Mutations in a nanobody designed against NusB

Target, the transcription antitermination protein NusB: MRKVGIKSRRKARQLALEVAYRLDLLSEEVNSTCQDVLSREECDNMCREFLTVIITSLEQHIDKIDELIKDSLVNWDFDRLSYIERAIMRIAVAELLGAADVPYKVTLSEAVELAKTYSTPSAAAFINGILDNIVEKLGIKKE

Starting nanobody: DVQLQASGGGSVQAGGSLRLSCVASQNIERFVDTGWYRQVPGSQRERVALIIFGRIFYAGSVEGRFTISRDNAKNSIYLQMNNLKPEDSAVYYCRAENSHDYWGQGTQVTVSS

Backbone model:
Amino acid sequence: MRKVGIKSRRKARQLALEVAYRLDLLSEEVNSTCQDVLSREECDNMCREFLTVIITSLEQHIDKIDELIKDSLVNWDFDRLSYIERAIMRIAVAELLGAADVPYKVTLSEAVELAKTYSTPSAAAFINGILDNIVEKLGIKKE
Amino acid sequence: DVQLQASGGGSVQAGGSLRLSCVASQNIERFVDTGWYRQVPGSQRERVALIIFGRIFYAGSVEGRFTISRDNAKNSIYLQMNNLKPEDSAVYYCRAENSHDYWGQGTQVTVSS
Repeated sequence: MRKVGIKSRRKARQLALEVAYRLDLLSEEVNSTCQDVLSREECDNMCREFLTVIITSLEQHIDKIDELIKDSLVNWDFDRLSYIERAIMRIAVAELLGAADVPYKVTLSEAVELAKTYSTPSAAAFINGILDNIVEKLGIKKE
Repeated sequence: DVQLQASGGGSVQAGGSLRLSCVASQNIERFVDTGWYRQVPGSQRERVALIIFGRIFYAGSVEGRFTISRDNAKNSIYLQMNNLKPEDSAVYYCRAENSHDYWGQGTQVTVSS
């Protein structure tokens, strides 16, 4: 049961990444893109719930999310990030802000795994550093 | 570094067909975003056809006439262009992205009325 929930949330993060990427690159309407991914057979009820949490948070907090990312960048322009790197960071920060029941270390670990899957090991290290800084700026206790 | 080699452009009468090919120097399976853009001199590059996370997206102006496909075994991306119109005349560029944005050198398509 708990392992099924872990897989459902991981699938939700993968689909959230696709949504964030498509909204950014293609300028798609949020509702249509969300309906596309929410209807997929591999997204069960727990996946749909968690995906909805992430995307709602992303929409609600997009300006704050982008400012947090921008403020944590060193010698790098936000607009010059690759679409995939920006999307990973956006959904990770959306999760930090919107999913109170998820420990921040899980959120960061899952973002690193997305970067390893869809980008490079060096991008994963870069993303981890940015997100760790954002956790500190948000006042989330590091244990 | 990844290199993309675009080919298949040429001159054709309106209503004709062309098939563009783009060969990558590395395994294209690792790219989440592959596809074709085009550019008329003095304008920005515009999206034509993309494969993003395995899903296909077409510009409205080409939907129903163009078909994108990908052959991972051949590290190749194709664009079949049917019922070509003069407004399709452009330099066509293939693109691939995962962490870095890679572009082909372009191939000229010219459609005569």

The site is largely helical. NusB presents Leu17, Tyr21, Leu25, Leu26, Tyr83, Ile84 and Tyr118, bordered by the charged Glu18, Arg22, Asp36 and Arg40. Mutated residues belong to the binder, which is numbered sequentially, and each variant is built on and compared with the incumbent, the best design so far. All structures and outcomes are computed predictions, untested by experiment.

1. With Phe53Glu and Ser99Leu, the complex is predicted to be far less stable. In the incumbent, CDR2 Phe53 lies against NusB Leu17, Glu18, Tyr21 and Tyr118, while CDR3 Ser99 hydrogen-bonds to NusB Glu85 and Ser119. The variant has no reliable pose. A carboxylate beside Glu18 and the loss of the serine hydroxyl are both plausible causes.

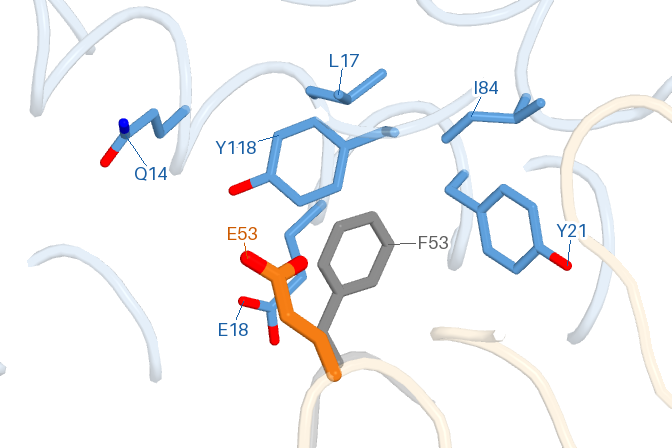
Phe53Glu, laid onto the earlier pose near NusB Leu17, Glu18, Tyr21 and Tyr118, with the old side chain gray, the new orange and target residues blue. Each close-up shows one of several predicted models, with close polar atoms joined by dashes; some don't hold up in repeat predictions, and the text doesn't count them.

2. The variant Ile52Tyr/Asn98Arg gives a predicted loss of affinity. Arg98 reaches NusB Tyr118 and the Ser119 backbone, where asparagine made only glancing contact. In CDR2, however, Tyr52 trades isoleucine's contact with NusB Tyr21 for Arg22, which binder Phe57 loses. The larger ring may fit poorly.

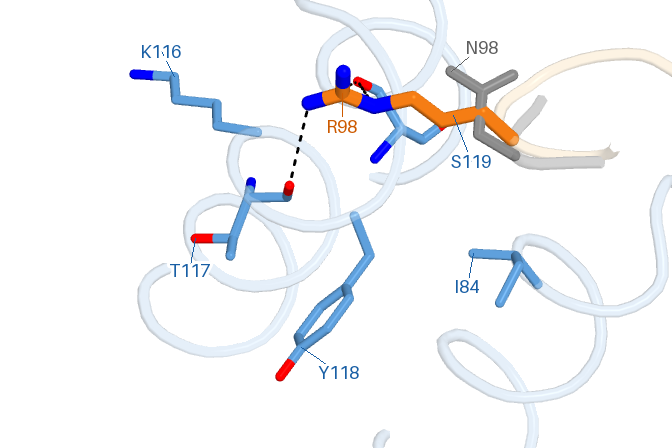
Asn98Arg near NusB Ile84, Tyr118 and Ser119.

3. Phe53Val makes a much worse binder in the model. No dependable pose emerges. Valine remains hydrophobic but is probably too short to replace the ring between NusB Tyr21 and Tyr118.

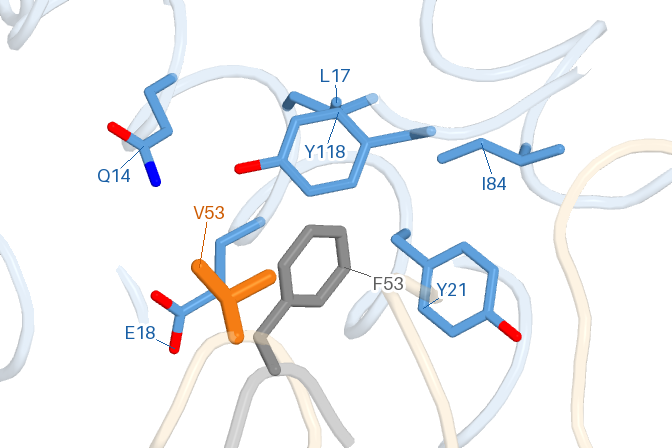
Phe53Val near NusB Leu17, Tyr21 and Tyr118.

4. For Leu50Val with Phe53Pro, computed affinity worsens sharply. The binding mode is again uncertain. Binder Leu50 only grazes NusB Leu25 and Leu26, so losing the ring at 53 is the likelier cause, although the mutations are not separated.

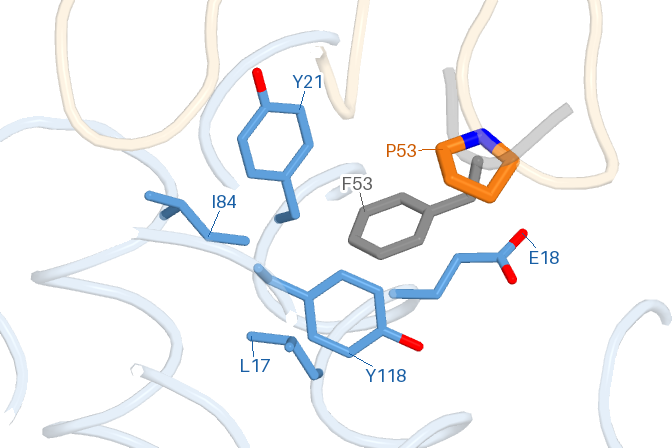
Phe53Pro, laid onto the earlier pose near NusB Leu17, Tyr21 and Tyr118.

5. Relative to the incumbent, Glu97Arg makes the predicted interaction stronger. This CDR3 residue stays against NusB Tyr83 but gives up hydrogen bonds to Tyr21 and the Tyr83 backbone. Binder Arg47 gains packing on NusB Leu25, and Ser99 shifts its packing from Ser119 to Glu85. The charge reversal may suit the region near Glu85, though no salt bridge appears. Arg97 is carried forward.

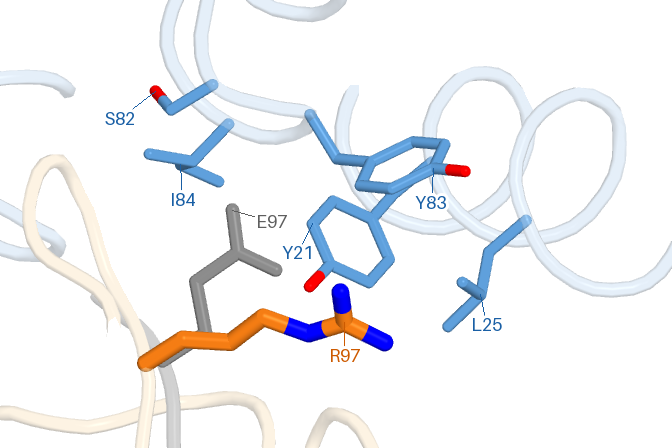
Glu97Arg near NusB Tyr21, Leu25 and Tyr83.

6. If the binder acquires Phe53Tyr, the complex is expected to be much less stable. The ring keeps NusB Glu18, Tyr21 and Tyr118 but leaves Leu17, and its backbone bonds to Arg40. These small shifts hardly explain the loss; the hydroxyl may be poorly accommodated.

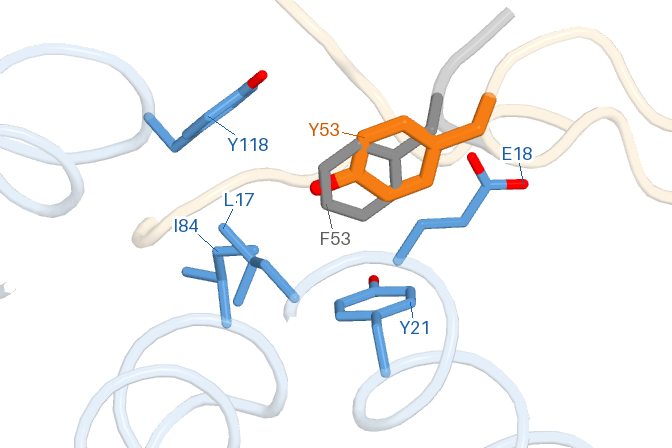
Phe53Tyr near NusB Leu17, Glu18, Tyr21 and Tyr118.

7. Asp33Ser with Leu50Val leads to a large predicted affinity loss. In CDR1, serine still touches NusB Tyr21 but lacks aspartate's hydrogen bond to it, and Val50 has no steady target contact. A new salt bridge from binder Arg55 to NusB Glu18 does not compensate. The missing bond is a likely contributor.

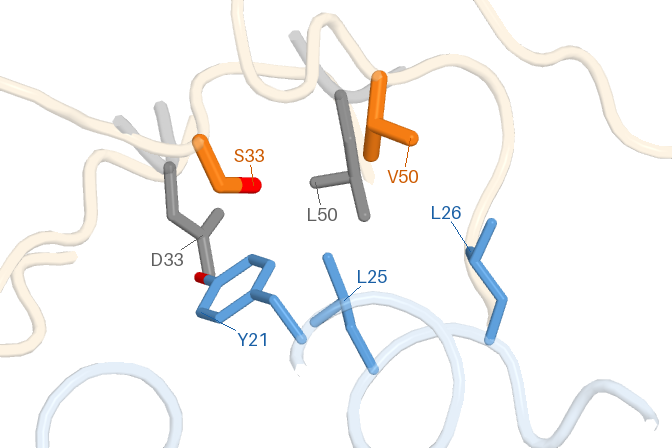
Asp33Ser and Leu50Val near NusB Tyr21, Leu25 and Leu26.

8. Asp33Gly with Asn98Met yields a far worse predicted binder. No pose can be assigned with confidence. Glycine cannot supply the side-chain bond to NusB Tyr21, and methionine replaces a polar residue resting on Ser119. Either could be responsible.

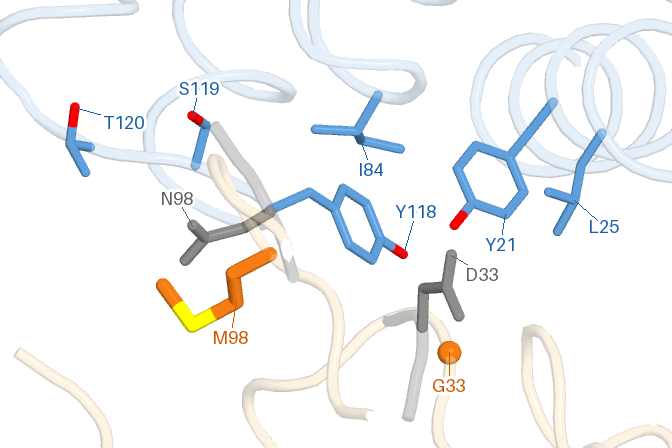
Asn98Met and Asp33Gly near NusB Tyr21, Tyr118 and Ser119.

9. With Val32Ala and Ile52Met, modelled affinity falls steeply. Both positions keep their NusB partners: Ile84 and Tyr118 for CDR1 residue 32, and Tyr21 and Leu26 for residue 52. Binder Arg47 and Phe57 lose packing on NusB Leu25 and Leu26, respectively, while other contacts form. The β-branched originals may fit more snugly, but the contacts leave the size of the loss unexplained.

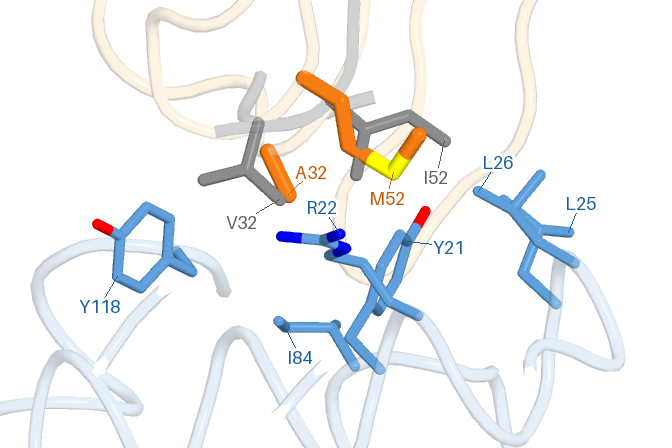
Ile52Met and Val32Ala near NusB Tyr21, Leu26, Ile84 and Tyr118.

10. Against the incumbent, Asn98Val makes the predicted interaction much weaker. The side chain moves from NusB Ser119 to Tyr118. Neighbouring binder Ser99 loses its bond to Ser119 and its packing on Glu85, suggesting that valine unsettles this loop.

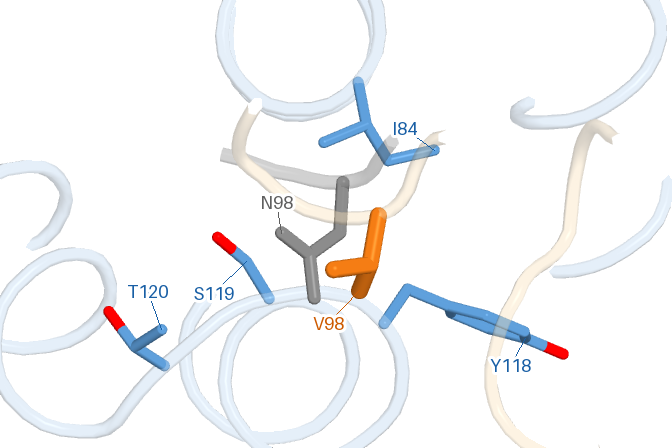
Asn98Val near NusB Ile84, Tyr118 and Ser119.

11. With Phe53Trp and Arg55Tyr, the complex is predicted to be more stable. Tryptophan keeps phenylalanine's partners, adds NusB Ile84 and hydrogen-bonds to Tyr118. In CDR2, Arg55 paired with NusB Asp36 but sat near the like-charged Arg40; Tyr55 instead lies against Arg22, Leu26, Glu28 and Asp36 and bonds to Glu28. Broader packing and relieved repulsion may both help. The two mutations are retained, their separate contributions unknown.

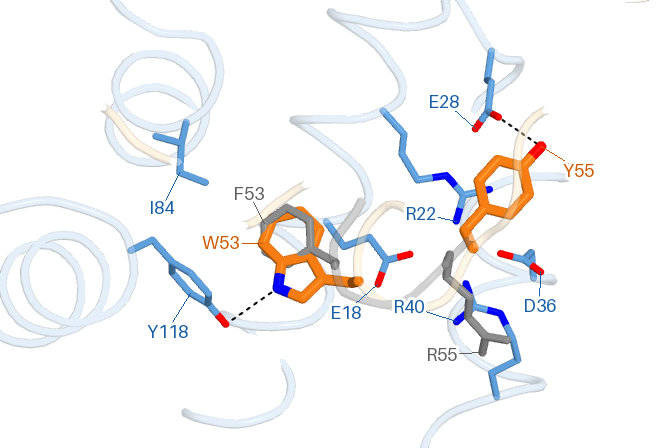
Phe53Trp and Arg55Tyr near NusB Glu18, Arg22, Glu28, Asp36, Arg40 and Tyr118.

12. Asn98Val, on this new incumbent, gives a predicted affinity loss. Valine settles on NusB Tyr118, which asparagine only brushed. However, binder Val32 loses NusB Tyr21 and Ile84, and Trp53 loses its bond to Tyr118 while gaining a backbone bond to Arg40. The new contact seems to come at its neighbours' expense.

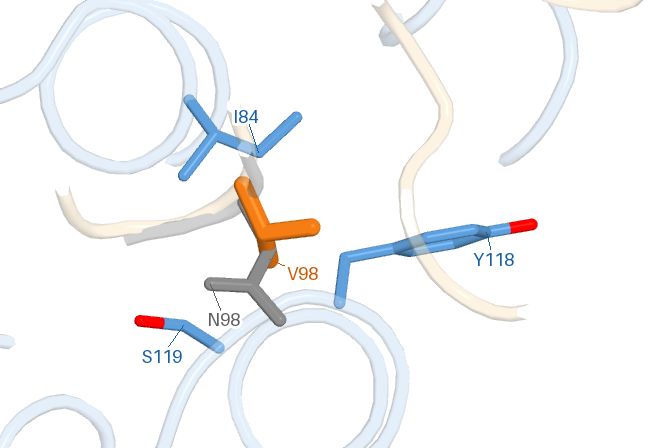
Asn98Val beside NusB Ile84, Tyr118 and Ser119.

13. Leu50Phe with Arg97Lys is computed to make a much worse binder. No reliable pose remains. In the incumbent, Arg97 bonds to NusB Tyr21 and lies against Leu25. Lysine keeps the charge but lacks the flat guanidinium group, and Phe50 may crowd the interface edge.

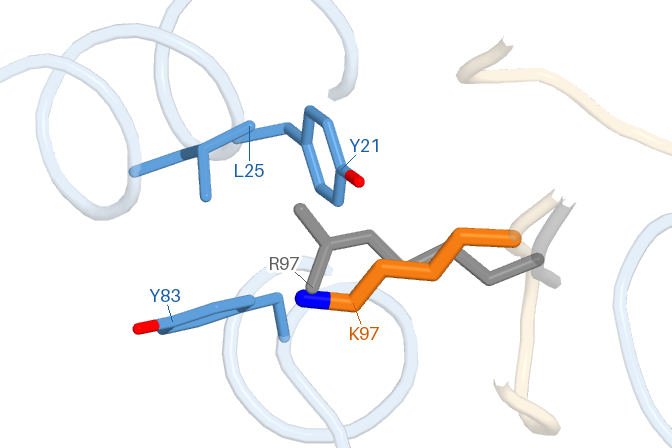
Arg97Lys near NusB Tyr21, Leu25 and Tyr83.

14. For Val32Tyr with Ile52Trp, predicted affinity worsens greatly. The model finds no convincing placement. Both original side chains sit against NusB Tyr21, where two added rings probably lack room.

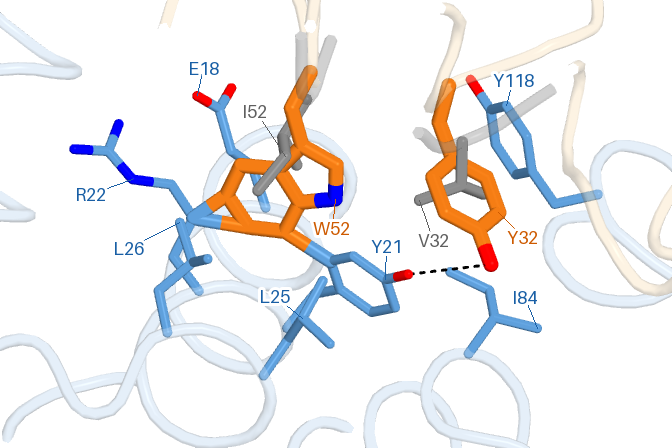
Ile52Trp and Val32Tyr near NusB Tyr21, Leu26, Ile84 and Tyr118.

15. Gly54Asp with Tyr55Ser leaves the predicted interaction about as strong as the incumbent's. Ser55 exchanges tyrosine's packing and Glu28 bond for hydrogen bonds to NusB Glu18, Arg22 and Arg40. Asp54 approaches the like-charged NusB Glu41, whereas glycine merely skimmed Arg40. Gains and losses may cancel, and the incumbent stays.

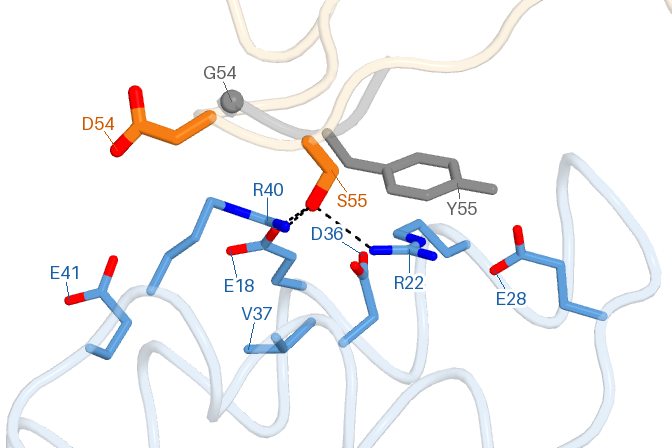
Tyr55Ser and Gly54Asp near NusB Glu18, Arg22, Glu28, Arg40 and Glu41.

16. If the binder acquires Asn98Val and Ser99Pro, the complex is expected to be more stable. Val98 now lies against NusB Tyr21, Ile84 and Tyr118, while binder Val32 loses the first two. Pro99 gives up serine's contacts with NusB Glu85 and Ser119 for Tyr118. Because valine alone lowers predicted affinity, proline appears to make the difference, perhaps by shaping the loop to seat valine. Proline alone is untested, and both mutations are kept.

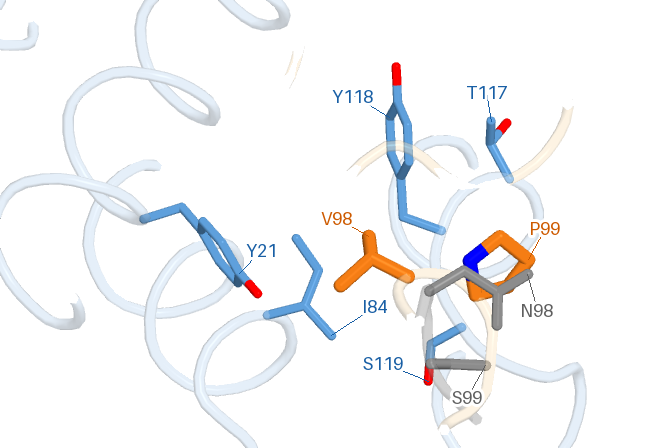
Ser99Pro and Asn98Val near NusB Tyr21, Ile84 and Tyr118, with the old binder laid onto the new pose.

The best design carries Phe53Trp, Arg55Tyr, Glu97Arg, Asn98Val and Ser99Pro. It has a confidently modelled interface and is predicted to bind far better than the starting nanobody.

Final sequence: DVQLQASGGGSVQAGGSLRLSCVASQNIERFVDTGWYRQVPGSQRERVALIIWGYIFYAGSVEGRFTISRDNAKNSIYLQMNNLKPEDSAVYYCRARVPHDYWGQGTQVTVSS

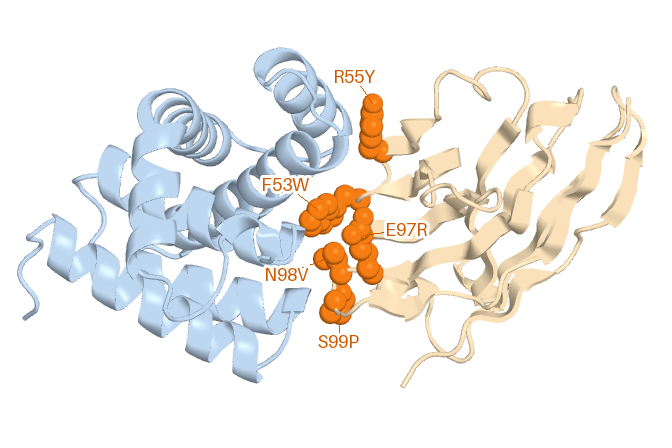
The final complex, with NusB pale blue, the binder pale orange and side chains differing from the start as orange spheres.

The predictions favor a binder organized around NusB Tyr21 and Tyr118. Binder position 53 prefers phenylalanine or, as tested alongside Tyr55, tryptophan. Asp33 and Arg97 hydrogen-bond to Tyr21, and the compact, branched Val32 and Ile52 pack against Tyr118 and Tyr21, respectively. Val98 covers both tyrosines and Ile84, but is favored only together with Pro99. Binder Arg47 and Phe57 hold the Leu25–Leu26 edge, and position 55 appears to suit an uncharged hydrogen-bonding residue among the target's mixed charges. The predictions argue against valine or tyrosine at 53 and, on the less certain evidence of paired mutations, against glutamate or proline there, bulky rings at 32 and 52, and replacing Asp33, Leu50 or Arg97.